# Antibody Contacts with a Thermus DUF6883 Domain

The target was a DUF6883 domain-containing protein from *Thermus*, possibly one domain of the full protein.

Target sequence: MALGFSPEAPEALEEALLRHTEEAEEVARRPGFLGQGLVLVLRGPLRGPRREVLLQSVWYLEEEGAAARLVTAYPWRGR

Starting antibody Fv, numbered sequentially along each chain: VH: DVQLQESGPGLVKPSQSLSLTCTVTGYSITSEGLYNWIRQFPGNKLEWMGYIDYDGILIYNPSLKSRISITRDTSKNQFFLQLNSVTTEDTATYYCAIVIDSTLYWGQGTLVTVSA VL: DIVLTQSPTIMSVSPGEKVTLTCSASSSIGSNYLYWYQQKPGSSPKVWIYSASNLASGVPARFSGSGSGTSYSLTISSMEAEDAASYFCLQDANYLPTFGGGTKLELK

Folding the sequences together gives this model.
């Protein structure tokens, strides 16, 4: 909403998230909960139609090289 | 030999915040590992709440995301749970737990009752 | 998230009887991501079986695990008094670990 994304046009958010993943810095890489899978933490801009924010996003892969699935994302406040 | 001990108030009123401390001995919380909170409801159902990792990265259960905060004090070798806006449905035994090398080490658990 | 269903909630079994506990998943999971925990009253859960079929250290050989996809089971070939406990399945096939509701196994 504050970024300008419409819930009726989810493709714009999906494209912005893909661009985020391409521009973001990997800030952490961890095994999943009991050592299974891979958790990646990315930090970088998410650009909406109106404005951008610094986003931290968390992704899960069943194994290295598998398709990543977005777990959560939130504005990164830093510090 | 890692040991975990939960501490905090056993009784909390509805709409207030639940705050717990996990004190860790025998392992530094800056060492590789995942530092978790897990709760067990009356009737034995278990729920993973979230963790803070050794670099301070947070992952929360989505069902709790708006209410939960996990923090740590590395100088005291402690990590903390705060759960806001509690109701009687948050009554549970709360465990801290550490994943080290794919092994889950559990604390002893502490009962927190939410009651007016 | 993936829901694990264990039924019945309580099972009473005579000494020496074969016990089968079941765990059903709401969607298919890999067996590597399925665990069983044993919990006795007043104690925290202990890992009992990992990767659906591998016994944790110290677990008696009368226990076994099996299953795949959405259907998993824990079997005790011959019930002993010390086996009376609650048994929980756990999955960590994604970032969100979830537990079954548990089955309390009682000695008849």
């Amino acid at each position: 909403m504050a970024l300008g994304f419409s819930p009726e046009a989810p493709e714009a958010l999906e494209e912005a998230l893909l661009r985020h993943t391409e521009e973001a810095e990997e800030v952490a890489r961890r095994p999943g909960f009991l050592g299974q899978g891979l958790v990646l933490v990315l930090r970088g801009p998410l650009r909406g139609p109106r404005r951008e924010v610094l986003l931290q996003s968390v992704w899960y892969l069943e194994e290295e090289g598998a398709a990543a699935r977005l777990v959560t994302a939130y504005p990164w406040r830093g510090r | 030999d890692v040991q975990l001990q939960e501490s905090g108030p056993g009784l909390v009123k509805p709409s207030q915040s639940l705050s717990l401390t996990c004190t860790v001995t025998g392992y530094s919380i800056t060492s590789e590992g995942l530092y978790n909170w897990i709760r067990q409801f009356p009737g034995n159902k278990l729920e993973w709440m979230g963790y803070i990792d050794y670099d301070g990265i947070l992952i929360y259960n989505p069902s709790l995301k708006s209410r939960i905060s996990i923090t740590r004090d590395t100088s005291k070798n402690q990590f903390f749970l705060q759960l806001n806006s509690v109701t009687t449905e948050d009554t549970a035994t709360y465990y801290c737990a550490i994943v080290i090398d794919s092994t889950l080490y559990w604390g002893q658990g502490t009962l927190v009752t939410v009651s007016a | 998230d993936i829901v694990l269903t264990q039924s019945p909630t309580i099972m009473s079994v005579s000494p020496g009887e074969k016990v089968t506990l079941t765990c059903s998943a709401s969607s298919s999971i890999g067996s590597n991501y399925l665990y069983w925990y044993q919990q006795k009253p007043g104690s925290s859960p202990k890992v009992w079986i990992y990767s659906a079929s591998n016994l944790a250290s110290g677990v008696p050989a009368r226990f076994s695990g099996s299953g795949s996809g959405t259907s998993y089971s824990l079997t005790i070939s011959s019930m002993e008094a010390e086996d009376a406990a609650s048994y929980f399945c756990l999955q960590d096939a994604n970032y969100l670990p979830t537990f079954g509701g548990g089955t309390k196994l009682e000695l008849k």

All structures and binding outcomes described here were predicted by computation, and none was measured in an assay.

## The third loops and their neighbours

The first round introduced p.Asn94Leu in light-chain CDR-L3, and predicted affinity was essentially unchanged from that of the starting design. Asn94 had only grazed target Tyr60 and Arg69, and the leucine did the same. Elsewhere, light-chain Asn32 gained a hydrogen bond to target Gln36. The position seemed too peripheral for a switch from polar to hydrophobic to matter, and the starting design remained the current lead.

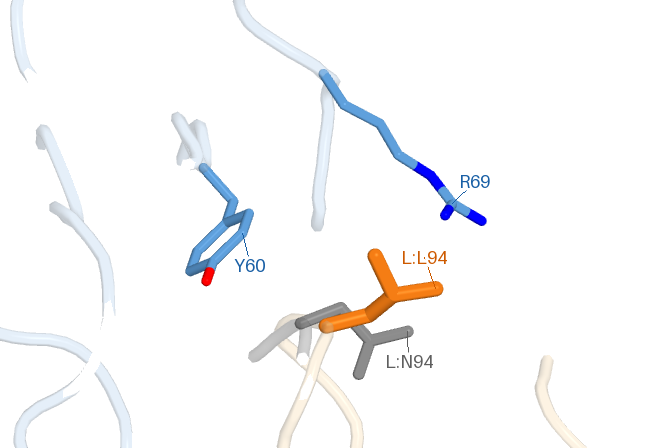
Light-chain p.Asn94Leu near target Tyr60 and Arg69, with the old side chain in gray, the new one in orange and target residues in blue. In every panel, a dashed line is a polar contact in that particular model; a bond that most other predictions lack is treated as absent in the text.

Heavy-chain p.Leu104Tyr, in CDR-H3, lowered predicted affinity. The leucine had made only marginal contact with target Phe33 and Leu34, and with tyrosine in its place the complex could not be modelled reliably. So faint a contact does not explain the loss, although the larger ring may have disturbed the conformation of the loop. Leucine was retained.

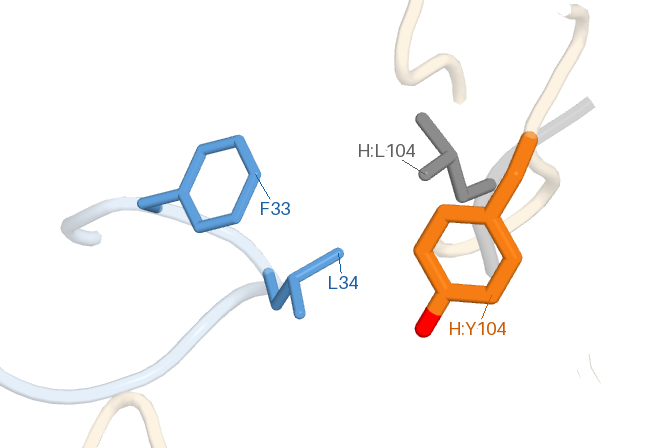
Heavy-chain p.Leu104Tyr, shown with target Phe33 and Leu34.

The next round combined heavy-chain p.Asp55Glu in CDR-H2 with light-chain p.Pro97Tyr in CDR-L3, and predicted affinity was lower than for the current lead. Asp55 had rested against target Arg30 and formed a salt bridge with it, while Pro97 had packed against target Phe33. The double mutant had no dependable binding arrangement. Glutamate keeps the charge but carries it farther out, and tyrosine needs much more room than proline, so either could have been responsible. Neither was kept.

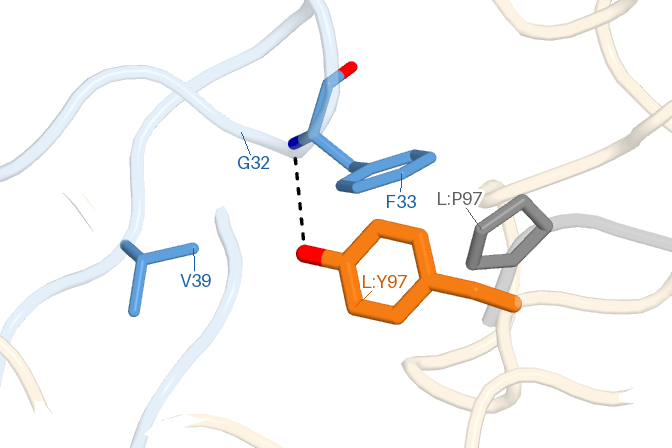
Light-chain p.Pro97Tyr, shown with target Gly32, Phe33 and Val39.

## CDR-H2 at target Arg30 and Tyr74

Predicted affinity also fell with heavy-chain p.Asp53Asn. Asp53 had formed a salt bridge with target Arg30, and the asparagine variant could not be placed on the target with confidence. Since asparagine is nearly the same size and shape as aspartate, the result suggested that the negative charge itself mattered. The aspartate stayed.

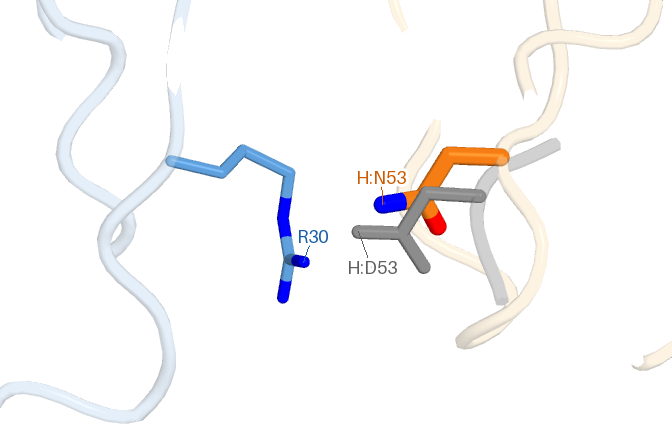
Heavy-chain p.Asp53Asn beside target Arg30.

Farther along the same loop, heavy-chain p.Leu58Phe gave a higher predicted affinity. Leu58 had scarcely reached Tyr74, which lies in a strand of the target. Phenylalanine packed against that tyrosine and also hydrogen-bonded to it through its own backbone. A broad, flat ring is a good partner for another aromatic side chain, and their association may have drawn the backbone into bonding distance. This variant became the current lead.

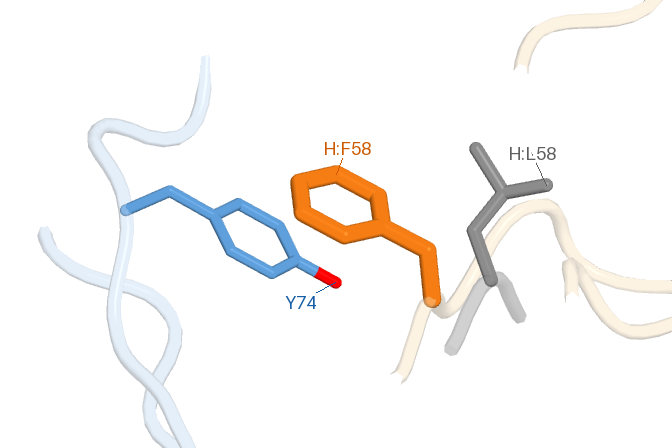
Heavy-chain p.Leu58Phe beside target Tyr74.

## Around the target loop from Gly32 to Gln36

With p.Val99Phe in heavy-chain CDR-H3, predicted affinity was lower than for the new lead. Val99 had nestled against target Phe33 and Leu34, whereas the phenylalanine variant yielded no trustworthy model of the complex. Valine probably filled the available space already, leaving no room for a ring, and it was retained.

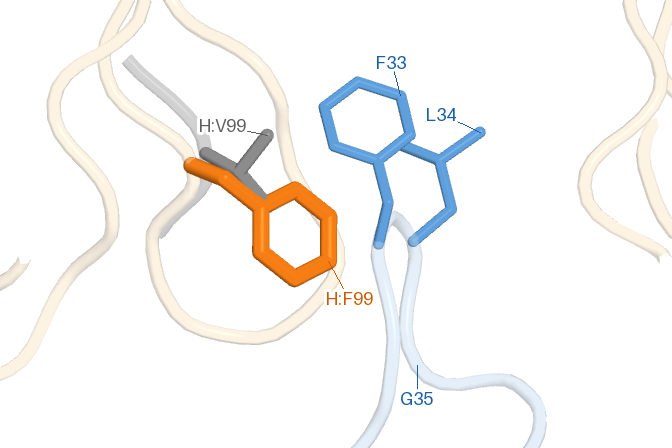
Heavy-chain p.Val99Phe, shown with target Phe33, Leu34 and Gly35.

Light-chain p.Tyr95Asp, in CDR-L3, produced a much higher predicted affinity. The tyrosine had lain against target Tyr60 and Val71. Aspartate kept the contact with Tyr60, packed against Val39 and formed a hydrogen bond to the backbone of target Phe33.

The surroundings of target Arg30 changed as well. Heavy-chain Leu34 and Tyr51 now packed against it, and Tyr51 added a hydrogen bond, while the salt bridge from heavy-chain Asp55 disappeared. A short carboxylate is well suited to accepting a hydrogen bond from a loop backbone, and it plausibly allowed the target loop to settle more closely between the two antibody chains. The mutation was carried forward in the current lead.

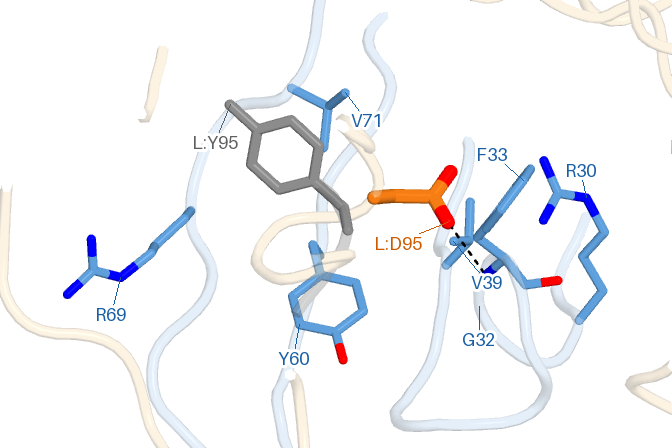
Light-chain p.Tyr95Asp, shown with target Arg30, Gly32, Phe33, Val39, Tyr60, Arg69 and Val71.

Two light-chain mutations, p.Tyr35Val in CDR-L1 and p.Asp95Val in CDR-L3, together made predicted affinity much lower. Tyr35 had packed against target Leu34 and hydrogen-bonded to target Gln36, but valine was left with only a glancing contact to Leu34. Val95 lost the hydrogen bond to the Phe33 backbone and lay against target Tyr60 and Val71, as the original tyrosine had.

Heavy-chain Leu34 and Tyr51 lost their contacts with target Arg30, while the heavy-chain Asp55 salt bridge and a backbone hydrogen bond from light-chain Ala93 to target Tyr60 returned. This reversion suggested that Asp95 had supported the newer arrangement, although the loss could not be divided between the two mutations. Both were discarded.

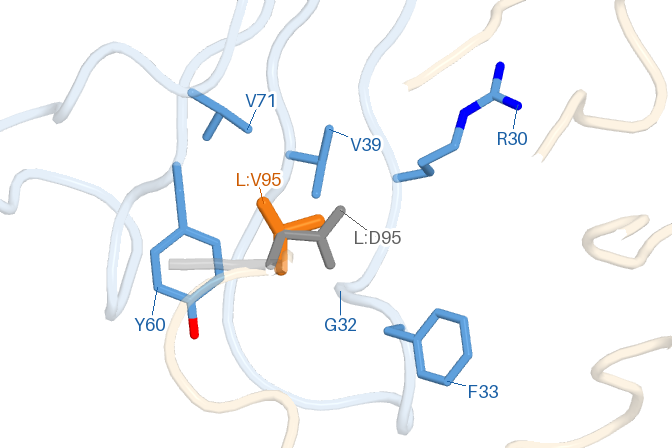
Light-chain p.Asp95Val, shown with target Arg30, Gly32, Phe33, Val39, Tyr60 and Val71.

Heavy-chain p.Ser102Glu, in CDR-H3, left predicted affinity about where it was. Serine had hydrogen-bonded to the backbone of target Leu34, and glutamate instead lay along target Leu34 and Gly35. The added surface contact may have offset the missing bond. The current lead kept its serine.

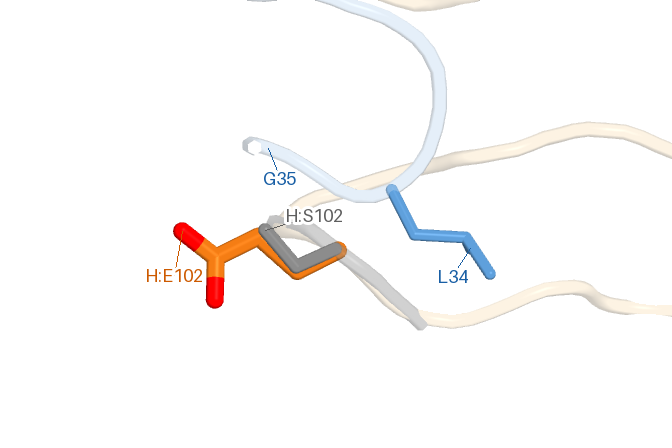
Heavy-chain p.Ser102Glu beside target Leu34 and Gly35.

The opposite charge at that position, heavy-chain p.Ser102Arg, likewise made no appreciable difference to predicted affinity. Arginine also exchanged the serine's hydrogen bond for packing against target Leu34 and Gly35. Because small neutral, acidic and basic side chains fared alike, the position probably lay at an open edge where charges could face solvent. Serine again remained.

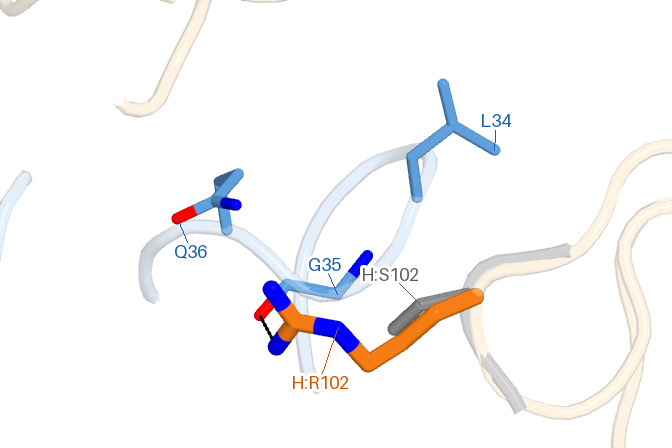
Heavy-chain p.Ser102Arg, shown with target Leu34, Gly35 and Gln36.

In CDR-H1, heavy-chain p.Leu34Gln led to a far lower predicted affinity. The leucine had packed against target Arg30 and Phe33, whereas glutamine merely brushed target Pro31 and Gly32. Heavy-chain Tyr51 stopped packing against Arg30, and light-chain Asp92 lost its hydrogen bond to the backbone of target Leu34 while gaining contact with target Gln36. A polar amide was probably a poor substitute for a hydrophobic side chain beside the Phe33 ring, and the mutation was dropped.

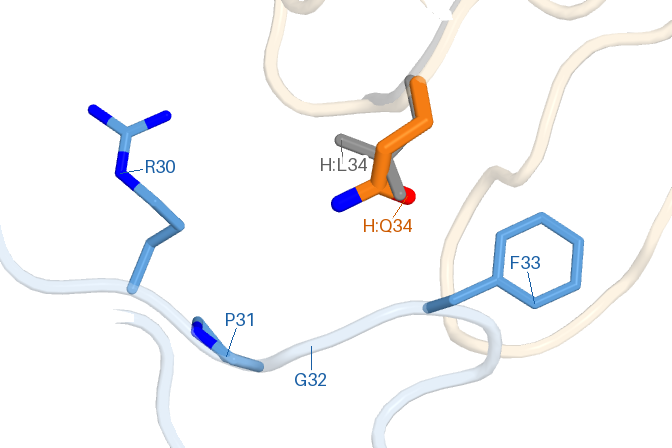
Heavy-chain p.Leu34Gln, shown with target Arg30, Pro31, Gly32 and Phe33.

Predicted affinity was higher when light-chain p.Asp92Ser and p.Pro97Ile were introduced together in CDR-L3. Asp92 had packed against target Phe33 and Leu34 and hydrogen-bonded to the Leu34 backbone, and serine kept only the Phe33 contact. Isoleucine packed against Phe33, as proline had. New packing appeared between heavy-chain Asp53 and target Arg30, light-chain Asn94 and target Tyr60, and light-chain Asp95 and target Gly32. Meanwhile heavy-chain Leu34 drew away from Arg30, and Asp95 from target Val39.

Removing a charge from beside Phe33 could have helped, as could a better hydrophobic fit from isoleucine, but neither mutation was examined alone. The pair passed into the current lead.

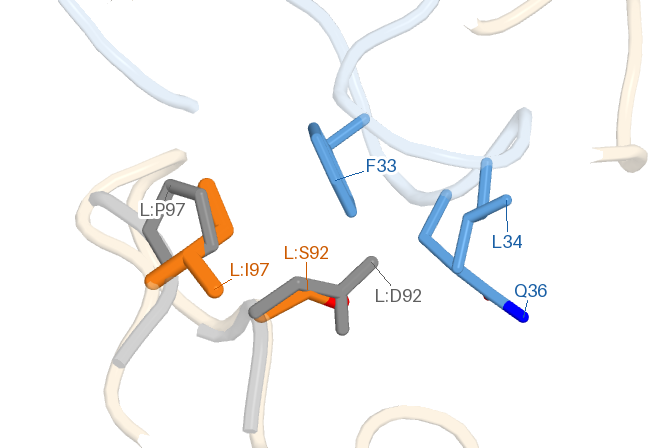
Light-chain p.Asp92Ser and p.Pro97Ile, shown with target Phe33, Leu34 and Gln36.

## The target strands and the flanking polar contacts

Heavy-chain p.Phe58Ile resulted in lower predicted affinity. The packing and backbone hydrogen bond between Phe58 and target Tyr74 were both lost, and isoleucine made only faint contact with target Thr72 and Tyr74. Like the original leucine, this branched side chain seemed unable to provide the surface offered by a ring. Phenylalanine was kept.

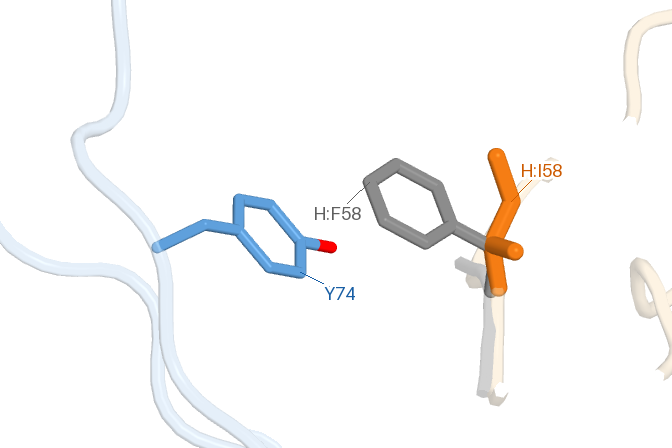
Heavy-chain p.Phe58Ile beside target Tyr74.

A round pairing heavy-chain p.Asp53Leu with p.Asn32Arg in light-chain CDR-L1 also reduced predicted affinity. Leu53 still packed against target Arg30 but could not form the salt bridge. Arg32 preserved the asparagine's hydrogen bonds to target Gln36, gave up its packing there and reached the backbone of target Glu62. Light-chain Ser51 gained a hydrogen bond to Gln36.

Arg30, however, also lost its contacts with heavy-chain Tyr51 and a salt bridge that light-chain Asp95 had by then formed in the current lead. Together with the earlier asparagine result, this pointed to the missing charge at heavy-chain position 53, though the effect of light-chain Arg32 was not isolated. Neither mutation was adopted.

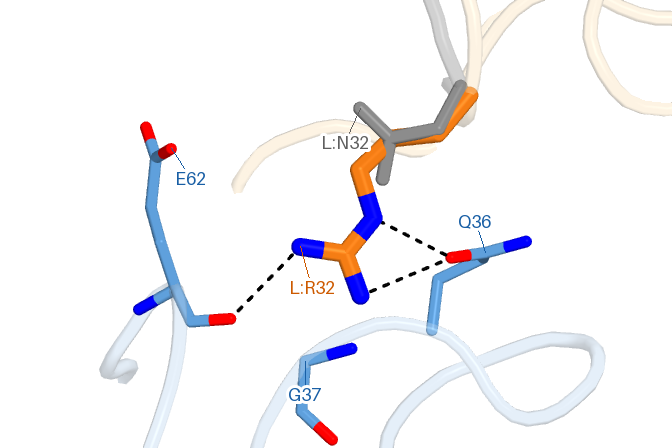
Light-chain p.Asn32Arg, shown with target Gln36, Gly37 and Glu62.

For heavy-chain p.Phe58Met, predicted affinity was again lower than for the current lead. Methionine only skimmed target Thr72 and Tyr74, reproducing neither the packing nor the backbone hydrogen bond of phenylalanine. Leucine, isoleucine and methionine had now all fallen short, which suggested that this site needed aromatic shape as well as hydrophobicity. Phe58 stayed in place.

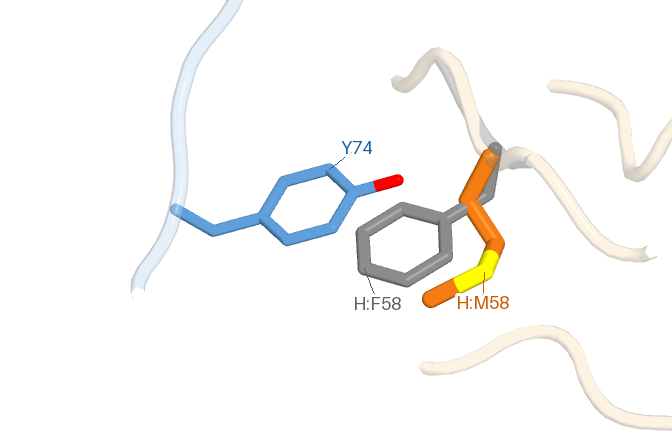
Heavy-chain p.Phe58Met beside target Tyr74.

Combining heavy-chain p.Ile59Pro in CDR-H2 with light-chain p.Asp95Thr lowered predicted affinity sharply. Ile59 had packed against target Val58 and Val71. Asp95 had formed a salt bridge with target Arg30, hydrogen-bonded to the Phe33 backbone and contacted Gly32, Phe33 and Tyr60. No reliable bound structure emerged for the double mutant. Proline could have distorted the backbone next to heavy-chain Phe58, and threonine lacks the charge for a salt bridge, so either or both may have contributed. The pair was set aside.

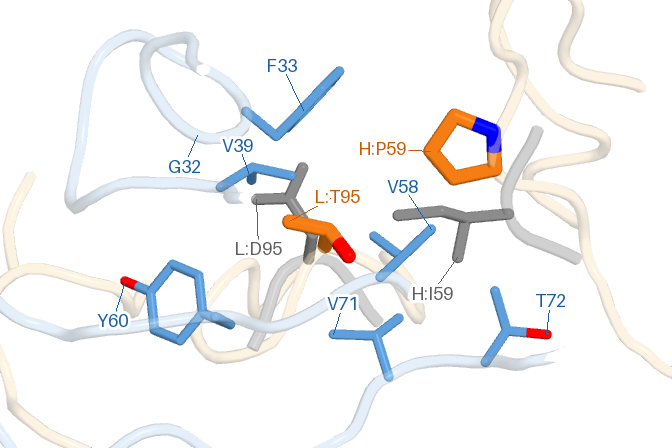
Light-chain p.Asp95Thr and heavy-chain p.Ile59Pro, shown with target Gly32, Phe33, Val39, Val58, Tyr60, Val71 and Thr72.

Predicted affinity hardly moved with p.Tyr33Phe in light-chain CDR-L1. Removing the hydroxyl eliminated a hydrogen bond to target Tyr60, but the ring still packed against target Gln36 and Tyr60 and now met Glu62. Hydrogen bonds to Gln36 from the light-chain Asn32 backbone and from light-chain Tyr35 also disappeared. These bonds apparently contributed little, or were compensated by the added packing. The current lead was unchanged.

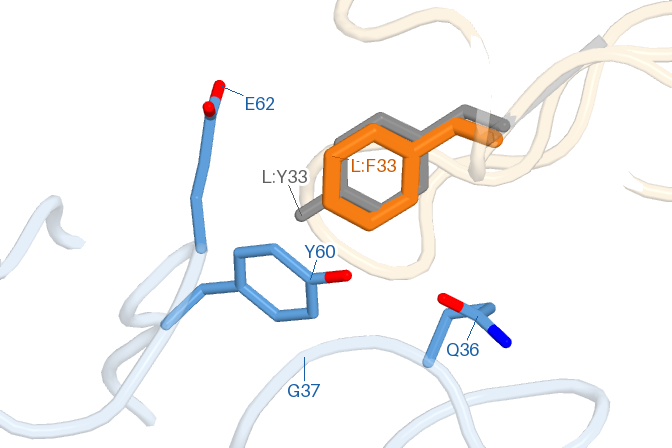
Light-chain p.Tyr33Phe, shown with target Gln36, Gly37, Tyr60 and Glu62.

Heavy-chain p.Tyr51Glu, in CDR-H2, gave a much lower predicted affinity. Tyr51 had hydrogen-bonded to target Arg30 and packed against both Arg30 and Phe33. Glutamate replaced these interactions with a salt bridge to Arg30. Heavy-chain Leu34 regained contact with that arginine, and light-chain Asn32 lost its backbone hydrogen bond to target Gln36. With aspartates already serving Arg30, another acid probably added little, while the loss of the ring left Phe33 less well enclosed. Tyrosine was retained.

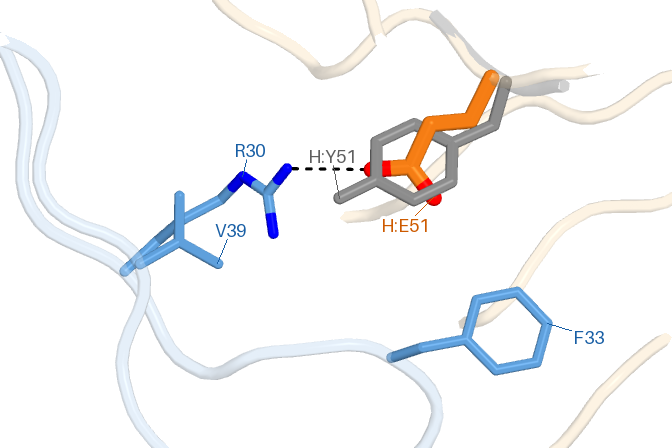
Heavy-chain p.Tyr51Glu, shown with target Arg30, Phe33 and Val39.

## The interface as a whole

The best design overall carried heavy-chain p.Leu58Phe and light-chain p.Asp92Ser, p.Tyr95Asp and p.Pro97Ile. Its predicted affinity was much higher than that of the starting antibody, and its interface was modelled with confidence.

Final design: VH: DVQLQESGPGLVKPSQSLSLTCTVTGYSITSEGLYNWIRQFPGNKLEWMGYIDYDGIFIYNPSLKSRISITRDTSKNQFFLQLNSVTTEDTATYYCAIVIDSTLYWGQGTLVTVSA VL: DIVLTQSPTIMSVSPGEKVTLTCSASSSIGSNYLYWYQQKPGSSPKVWIYSASNLASGVPARFSGSGSGTSYSLTISSMEAEDAASYFCLQSANDLITFGGGTKLELK

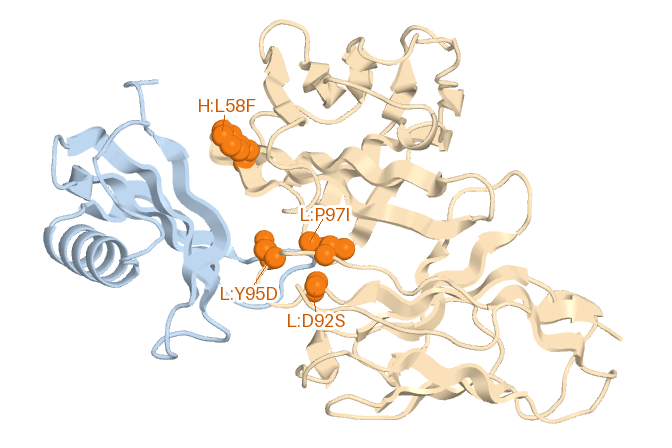
The whole final complex, with the target in pale blue, the binder in pale orange and side chains that differ from the start as orange spheres.

The predictions favored a close, largely hydrophobic enclosure of target Phe33, built from heavy-chain Leu34, Tyr51 and Val99 and light-chain Ser92 and Ile97. At target Arg30 they favored aspartates at heavy-chain position 53 and light-chain position 95, the latter also bonding to the Phe33 backbone, alongside the ring and hydroxyl of heavy-chain Tyr51. On the target strands, Tyr74 was best matched by an aromatic side chain at heavy-chain position 58, while heavy-chain Ile57 and Ile59 covered target Val41, Val58 and Val71. Light-chain position 94 and heavy-chain position 102 tolerated the substitutions tried, and light-chain position 33 accepted either tyrosine or phenylalanine.

The predictions argued against bulky rings at heavy-chain positions 99 and 104, a polar replacement for heavy-chain Leu34, aliphatic side chains at heavy-chain position 58, and removal of either aspartate serving target Arg30. They also argued against giving up the ring of heavy-chain Tyr51, even in exchange for a new salt bridge.